# Side-chain swaps in a nanobody against the TNT 1-94 Pol polyprotein

Target sequence: MDNYPNISSYCQELKTLSDQLSNVGAPVSNQRLVLQLIAGLNENYDCVATFIQQRNPLPPFYEARSRLILEETRKAKQVTAIAIALLTPPSSPPTVPTMMPLPMDEI

Starting nanobody sequence: QVQLQESGGGLVQSGGSLRLSCAASRNISDYNYMGWYRQAPGNQRELVASIRSGGTTHYVDSVKGRFTISRDIAENTVYLQMNSLNPEDTAVYYCKGSFVDDDEYASYWGKGTQVTVSS

Here is the predicted structure of the unmutated complex.
């Protein structure tokens, strides 16, 4: 999945390849498609991948996809929250002692 | 038929170590997923650690840094090294293995091994 911008694009490529194999008489079972989906995930999805793979039977591809997209959305919200916190000015004015218009030149 | 057999449980004092073994009758490289689970009396069986095809491991937060899952293909065995044990680790520990053959995803459980950690 490292060559894909998001989970959606990765899953679409897998589905397209699965459909192409089905069209030439070589269909891929759900179990094998889900295992291939998991095998291509990066380490940031190891927890979700483990909980999918521990199930018997494995979930349908669309359910596995939905769980991965949900995790991707959760991670994006966390990153957005961190970015907002970093871009928010401190509630008090910057401490001027280091910059005291003159940190090196005055004090 | 017995596919997975656990051993190595026992009584140990708090702070001690144990190594659990899960011997497989089928080649362990065939498993897409192998995991250790534990069940304390009155509780549900819970995942402790797992190893996926390709060697990627996963641990629940309560055991991270203390437990290590590994496999030895030559001995056809999956191990759980348990260090810094505390009484809350007391449970029956089960080995699970899952693999796909054709269109079926099959899972097998061992019978379990008792681990008891005294204060």

The target comes from the retrovirus-related Pol polyprotein of transposon TNT 1-94. Its site is mostly helical, with hydrophobic L35 near Q31 and positively charged R32, and a stretch running from acidic D46 through T50 to Q53 and Q54. Loops add residues including S29, L41, R55, N56 and L58.

Nothing here was made or tested in a laboratory: all structures and binding effects are predictions. Each candidate applies swaps to the template, the best design so far, and is compared with it. Numbering is sequential along each chain and follows no antibody scheme.

## 1. S50G

What does S50G do in the binder's CDR2?

Prediction: The swap is predicted to be harmful. Binder S50 only grazes target T50, yet glycine leaves the complex without a reliable model. So light a contact does not explain the loss, though added backbone flexibility might.

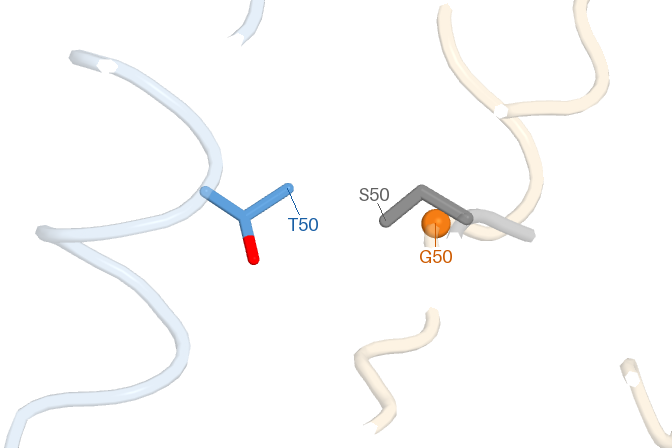
S50G beside target T50, with the old side chain gray, the new one orange and target residues blue. Throughout, dashed lines are the polar contacts of just the one model drawn; the description keeps to bonds found in a majority of the models.

## 2. Y33T+S50L

How does Y33T in CDR1 fare together with S50L?

Prediction: Predicted affinity is far lower. Binder Y33 rests against target Q53 and Q54, and threonine probably cannot cover the same surface. Leucine also adds bulk near target T50, so either swap could be responsible.

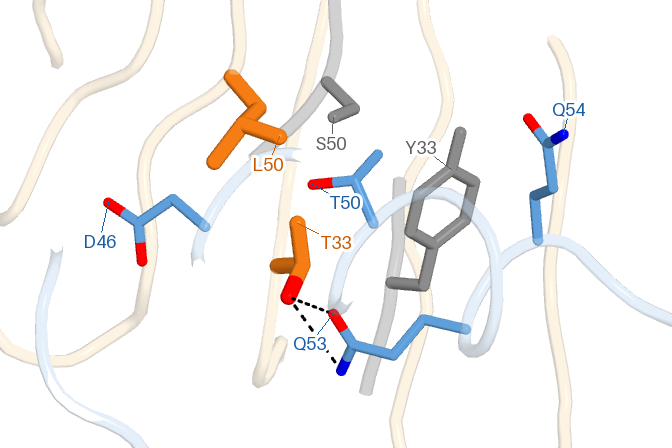
Y33T+S50L with target D46, T50, Q53 and Q54.

## 3. D102T+S107D

What follows when D102T+S107D moves a negative charge along CDR3?

Prediction: The candidate is predicted to bind more weakly. Binder D102 has no lasting partner, while S107 lies against target N56. A carboxylate may be unwelcome there, but no dependable structure emerges to show it.

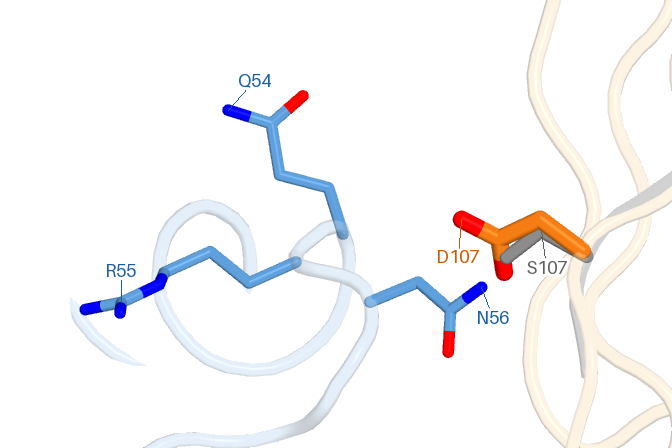
S107D overlaid on the template's pose, near target Q54, R55 and N56.

## 4. R52V+K96R

What is the effect of R52V in CDR2 with K96R in CDR3?

Prediction: The pair is predicted to be very harmful. Binder R52 forms a salt bridge with target D46 and leans on Q53, and short, uncharged valine cannot make that bridge. Binder K96 hydrogen-bonds to the backbone of target Q54, a link that arginine's broader tip may disturb.

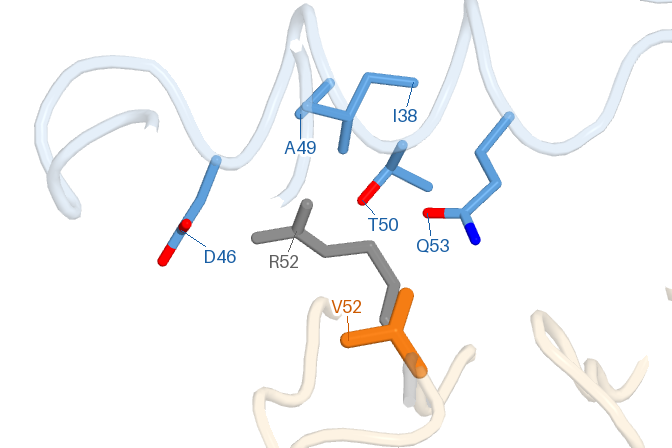
R52V overlaid on the template's pose, near target D46, A49 and Q53.

## 5. V100L

How does CDR3 respond to V100L?

Prediction: Predicted affinity is higher, and V100L enters the template. Binder V100 touches target L35, and leucine keeps that contact while also reaching target R32. The longer side chain plausibly buries more nonpolar surface, including the arginine's hydrocarbon stem.

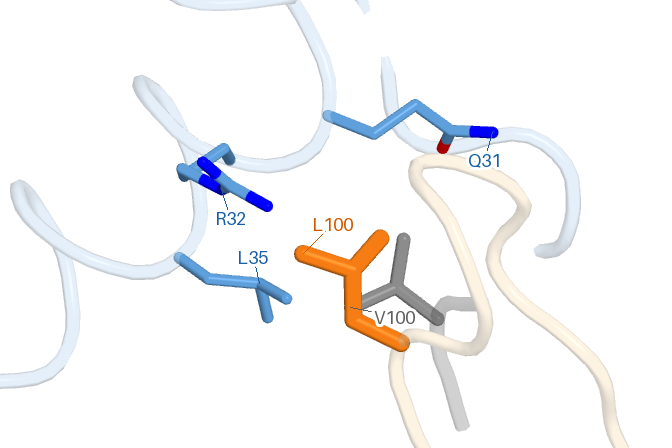
V100L with target Q31, R32 and L35.

## 6. Y105I+A106L

What happens with the neighbouring CDR3 swaps Y105I+A106L?

Prediction: Binding is predicted to be weaker. Binder Y105 nestles among target Q31, L35, N56 and L58 and hydrogen-bonds to the backbone of Q53. Isoleucine has neither its ring nor its hydroxyl. Binder A106 only skims target N56, and leucine's separate effect there is unknown.

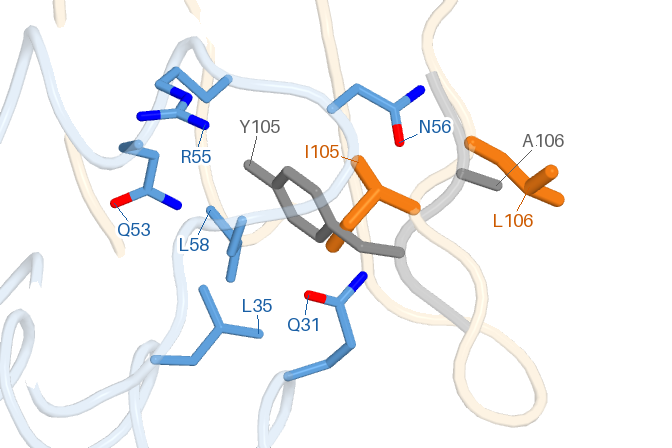
Y105I+A106L with target Q31, L35, Q53, N56 and L58.

## 7. A106V+S107G

What comes of enlarging one residue and shrinking the next with A106V+S107G?

Prediction: This candidate is predicted to bind far more tightly and becomes the template. Both old residues merely brush target N56. G107 still does, but V106 now hydrogen-bonds to it through its own backbone. Binder K96 and S98 also gain hydrogen bonds to N56, and Y105 gains contact with target R55.

Valine's preference for an extended backbone and glycine's freedom may together settle CDR3 around the asparagine, whose amide can both donate and accept hydrogen bonds. Neither swap can be credited alone.

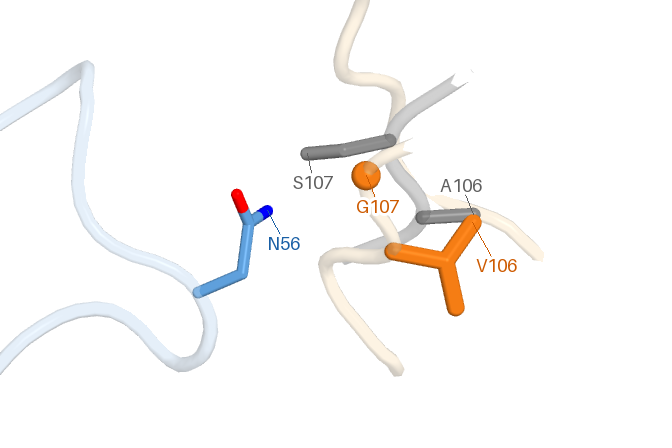
A106V+S107G beside target N56.

## 8. L100V+V106Y

How does L100V+V106Y compare with the updated template?

Prediction: Predicted affinity is much lower. Restoring valine at binder position 100 presumably gives up the contact with target R32. A large ring at 106 may also disrupt the backbone hydrogen bond to target N56, although the bound arrangement is uncertain.

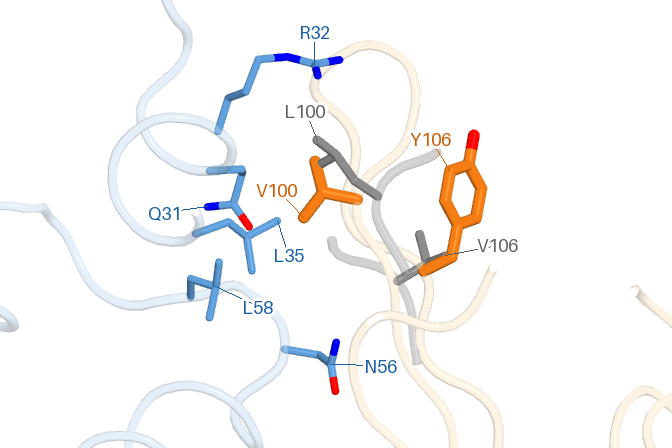
L100V+V106Y overlaid on the template's pose, near target R32, L35 and N56.

## 9. R52K+D103G

What does R52K do alongside D103G in CDR3?

Prediction: Together they are predicted to be very harmful. Both positions hold salt bridges in the template: binder R52 with target D46, and binder D103 with target R32. Lysine keeps the positive charge with less reach, while glycine removes the acid altogether, so both bridges may suffer.

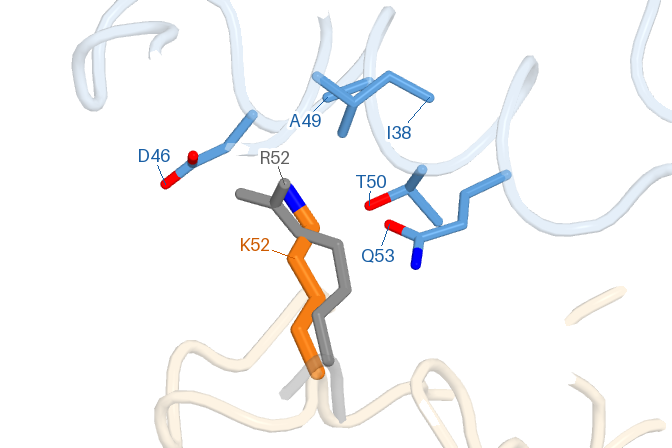
R52K overlaid on the template's pose, near target D46, A49 and Q53.

## 10. D103Y

What about D103Y on its own?

Prediction: The nanobody is predicted to bind far more weakly. Besides pairing with target R32, binder D103 touches and hydrogen-bonds to target S29. Tyrosine is neutral and much larger, which suggests that this polar spot needs a negative charge, has little room for a ring, or both.

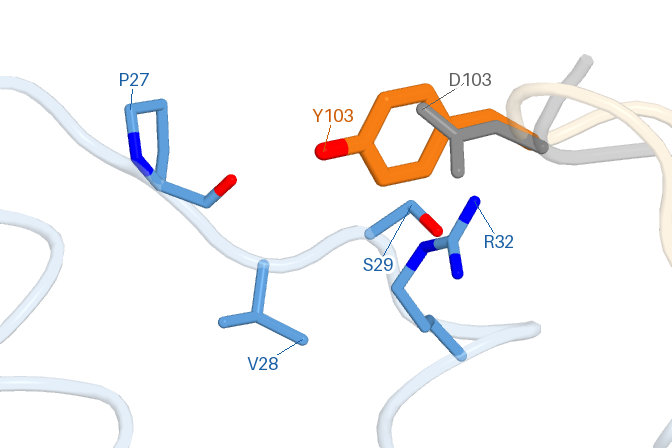
D103Y overlaid on the template's pose, near target S29 and R32.

## 11. R52K+Y105F

How do the chemically similar replacements R52K+Y105F fare?

Prediction: Predicted affinity falls steeply. Phenylalanine lacks the hydroxyl that binder Y105 offers to the backbone of target Q53. Lysine lacks the flat guanidinium group that binder R52 presents to target D46. Either loss could matter, and this pair cannot separate them.

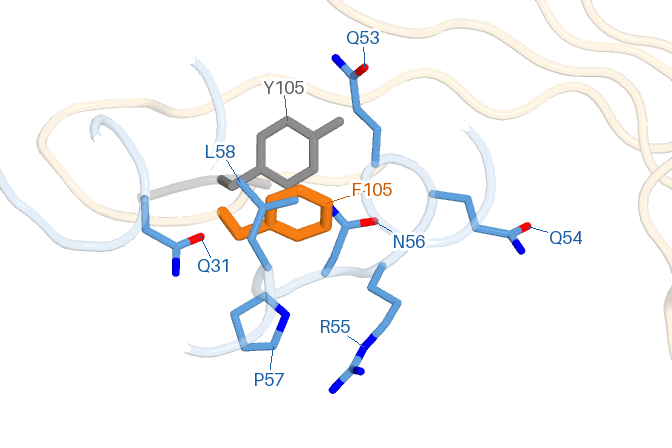
Y105F overlaid on the template's pose, near target Q31, Q53, N56 and L58.

## 12. Y33T+S50R+V106L

What results from changing all three CDRs with Y33T+S50R+V106L?

Prediction: The combination is predicted to be severely harmful. It removes the binder's ring from target Q53 and Q54, puts a long charged chain near target T50, and alters the residue whose backbone bonds to target N56. Without a trustworthy model of the complex, the cause stays open.

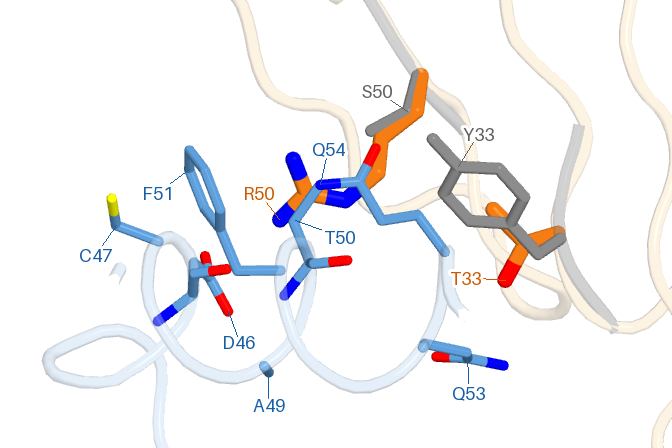
Y33T+S50R overlaid on the template's pose, near target D46, T50, Q53 and Q54.

## 13. N32K+Y33R+E104D

What does N32K+Y33R+E104D do, with its added positive charge in CDR1?

Prediction: Much weaker binding is predicted. Binder N32 lies against target L35, and Y33 against target Q53 and Q54. None of these partners is acidic, so the new charges may be buried without compensation. Binder E104 has only marginal contact with target Q31.

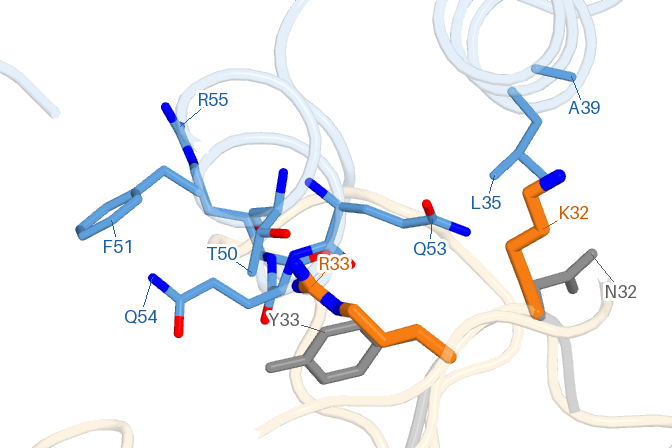
N32K+Y33R overlaid on the template's pose, near target L35, Q53 and Q54.

## 14. N32Y+T56K+D103E

How does N32Y+T56K+D103E, one swap in each CDR, turn out?

Prediction: The set is predicted to be helpful, and all three swaps join the template. Binder Y32 keeps the contact with target L35 and the backbone hydrogen bond to Q53. Where binder T56 hardly reached target D46, K56 donates a hydrogen bond to the backbone of target L41.

Binder E103 preserves the hydrogen bond to target S29 and the salt bridge with R32, and its longer chain now rests on R32 instead of S29. Extra reach with the polar links intact may explain the gain, but no swap is isolated.

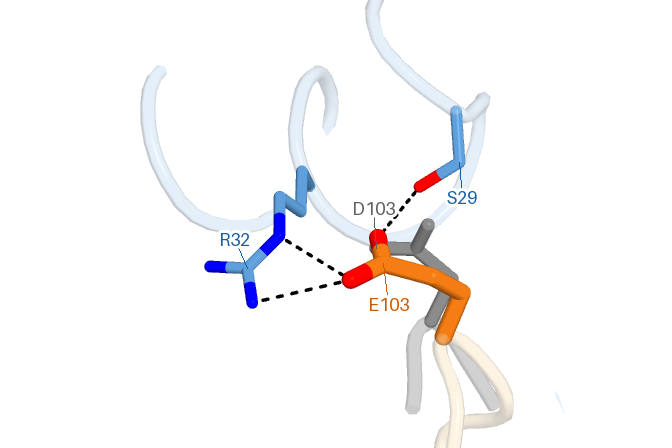
D103E with target S29 and R32.

## 15. E104D+Y105F

What happens when E104D+Y105F trims adjacent CDR3 side chains?

Prediction: Predicted affinity is lower. Binder F105 retains its backbone hydrogen bonds and still touches target L35, Q53 and L58. However, it loses the hydroxyl's bond to the Q53 backbone and the packing against Q31, R55 and N56. Position 104 stays at the fringe of target Q31, making the missing hydroxyl the likelier cause.

Elsewhere, binder Y32 leaves target L35. New contacts from binder Y31 to target L35 and Q36, and from binder E103 to target S29, apparently do not compensate.

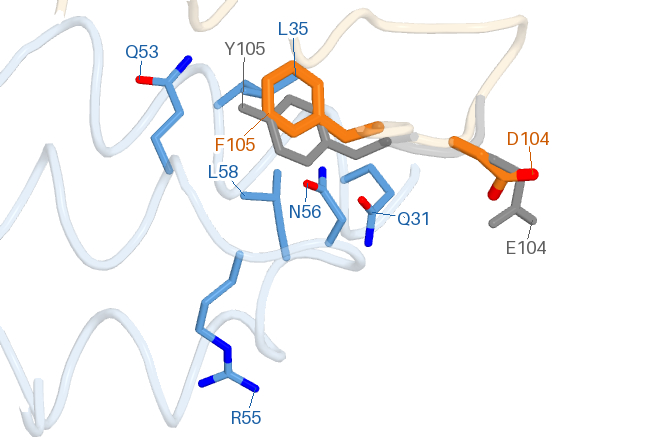
E104D+Y105F with target Q31, L35, Q53, R55, N56 and L58.

## 16. Y33W+R52K+L100A

Where does Y33W+R52K+L100A stand against the template?

Prediction: It is predicted to bind far more weakly. Alanine is probably too short to span target R32 and L35 as binder L100 does. Tryptophan may crowd target Q53 and Q54, and lysine may not reproduce the fit of binder R52 against target D46, A49 and Q53.

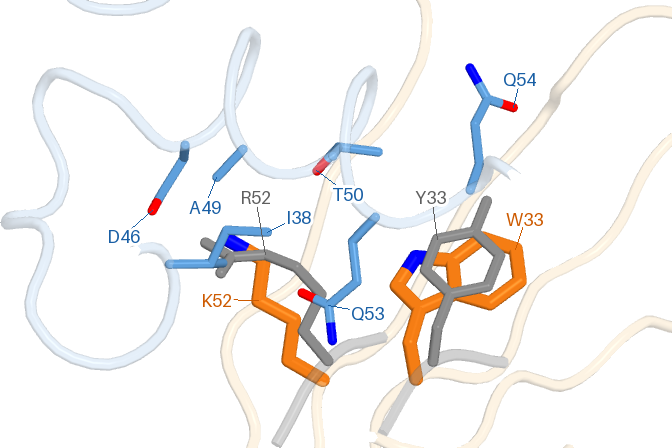
Y33W+R52K overlaid on the template's pose, near target D46, A49, Q53 and Q54.

## 17. Y33W+R52M+S98L

What is the effect of the more hydrophobic set Y33W+R52M+S98L?

Prediction: A large drop in affinity is predicted. Methionine is long but cannot form a salt bridge with target D46, and leucine lacks the hydroxyl of binder S98, which hydrogen-bonds to target N56. Stranded polar partners are a plausible cause, and the larger ring at 33 may contribute.

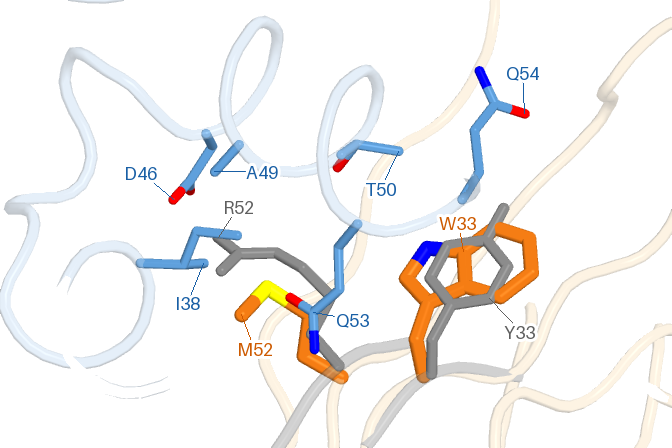
Y33W+R52M overlaid on the template's pose, near target D46, Q53 and Q54.

## 18. R52S+G107R

What follows when R52S+G107R moves an arginine from CDR2 to CDR3?

Prediction: The exchange is predicted to be very harmful. Binder R107 hydrogen-bonds to target N56 and the backbones of Q53 and R55, but S52 makes no stable contact, so the bridge to target D46 is gone. The nanobody shifts: its Y32 loses the hydrogen bond to target Q53, Y33 leaves target Q54, and K96 loses its bond to that residue's backbone. The new bonds seem not to repay these losses.

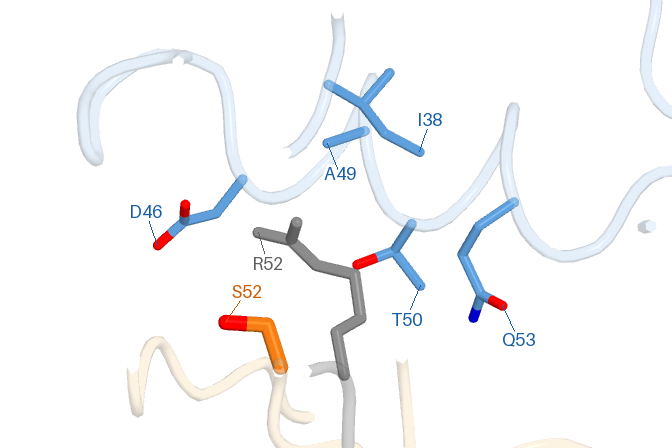
R52S with target D46, A49 and Q53.

## The resulting design and what the target favors

Candidate 14 is the best overall. It carries N32Y+T56K+V100L+D103E+A106V+S107G, has a confidently modelled interface, and is predicted to bind far more tightly than the starting nanobody.

Final sequence: QVQLQESGGGLVQSGGSLRLSCAASRNISDYYYMGWYRQAPGNQRELVASIRSGGKTHYVDSVKGRFTISRDIAENTVYLQMNSLNPEDTAVYYCKGSFLDDEEYVGYWGKGTQVTVSS

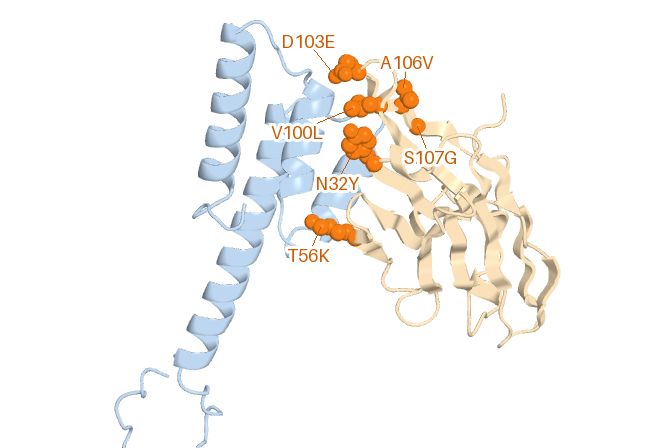
The whole final complex, with the target pale blue, the binder pale orange and side chains that differ from the start as orange spheres.

The predictions favor tyrosine at binder position 105, its ring among target Q31, L35, R55, N56 and L58 and its hydroxyl on the Q53 backbone. They also favor arginine at 52 facing target D46, an acid at 103 facing target S29 and R32, and leucine at 100 across target R32 and L35. Around target N56, the preferred pairing is binder V106 with G107, accompanied by hydrogen bonds from K96 and S98.

Supporting contacts come from binder Y32 on target L35 and Q53, Y33 on target Q53 and Q54, framework Y37 on target Q54, K56 on the backbone of target L41, and H58 on target C47 and T50.

Single swaps argue against glycine at binder position 50 and tyrosine at 103. With less certainty, because the swaps come in combinations, the predictions also discourage replacing binder Y33, R52 or Y105, even with close relatives, and placing anything larger than valine at 106 or a charged side chain at 107.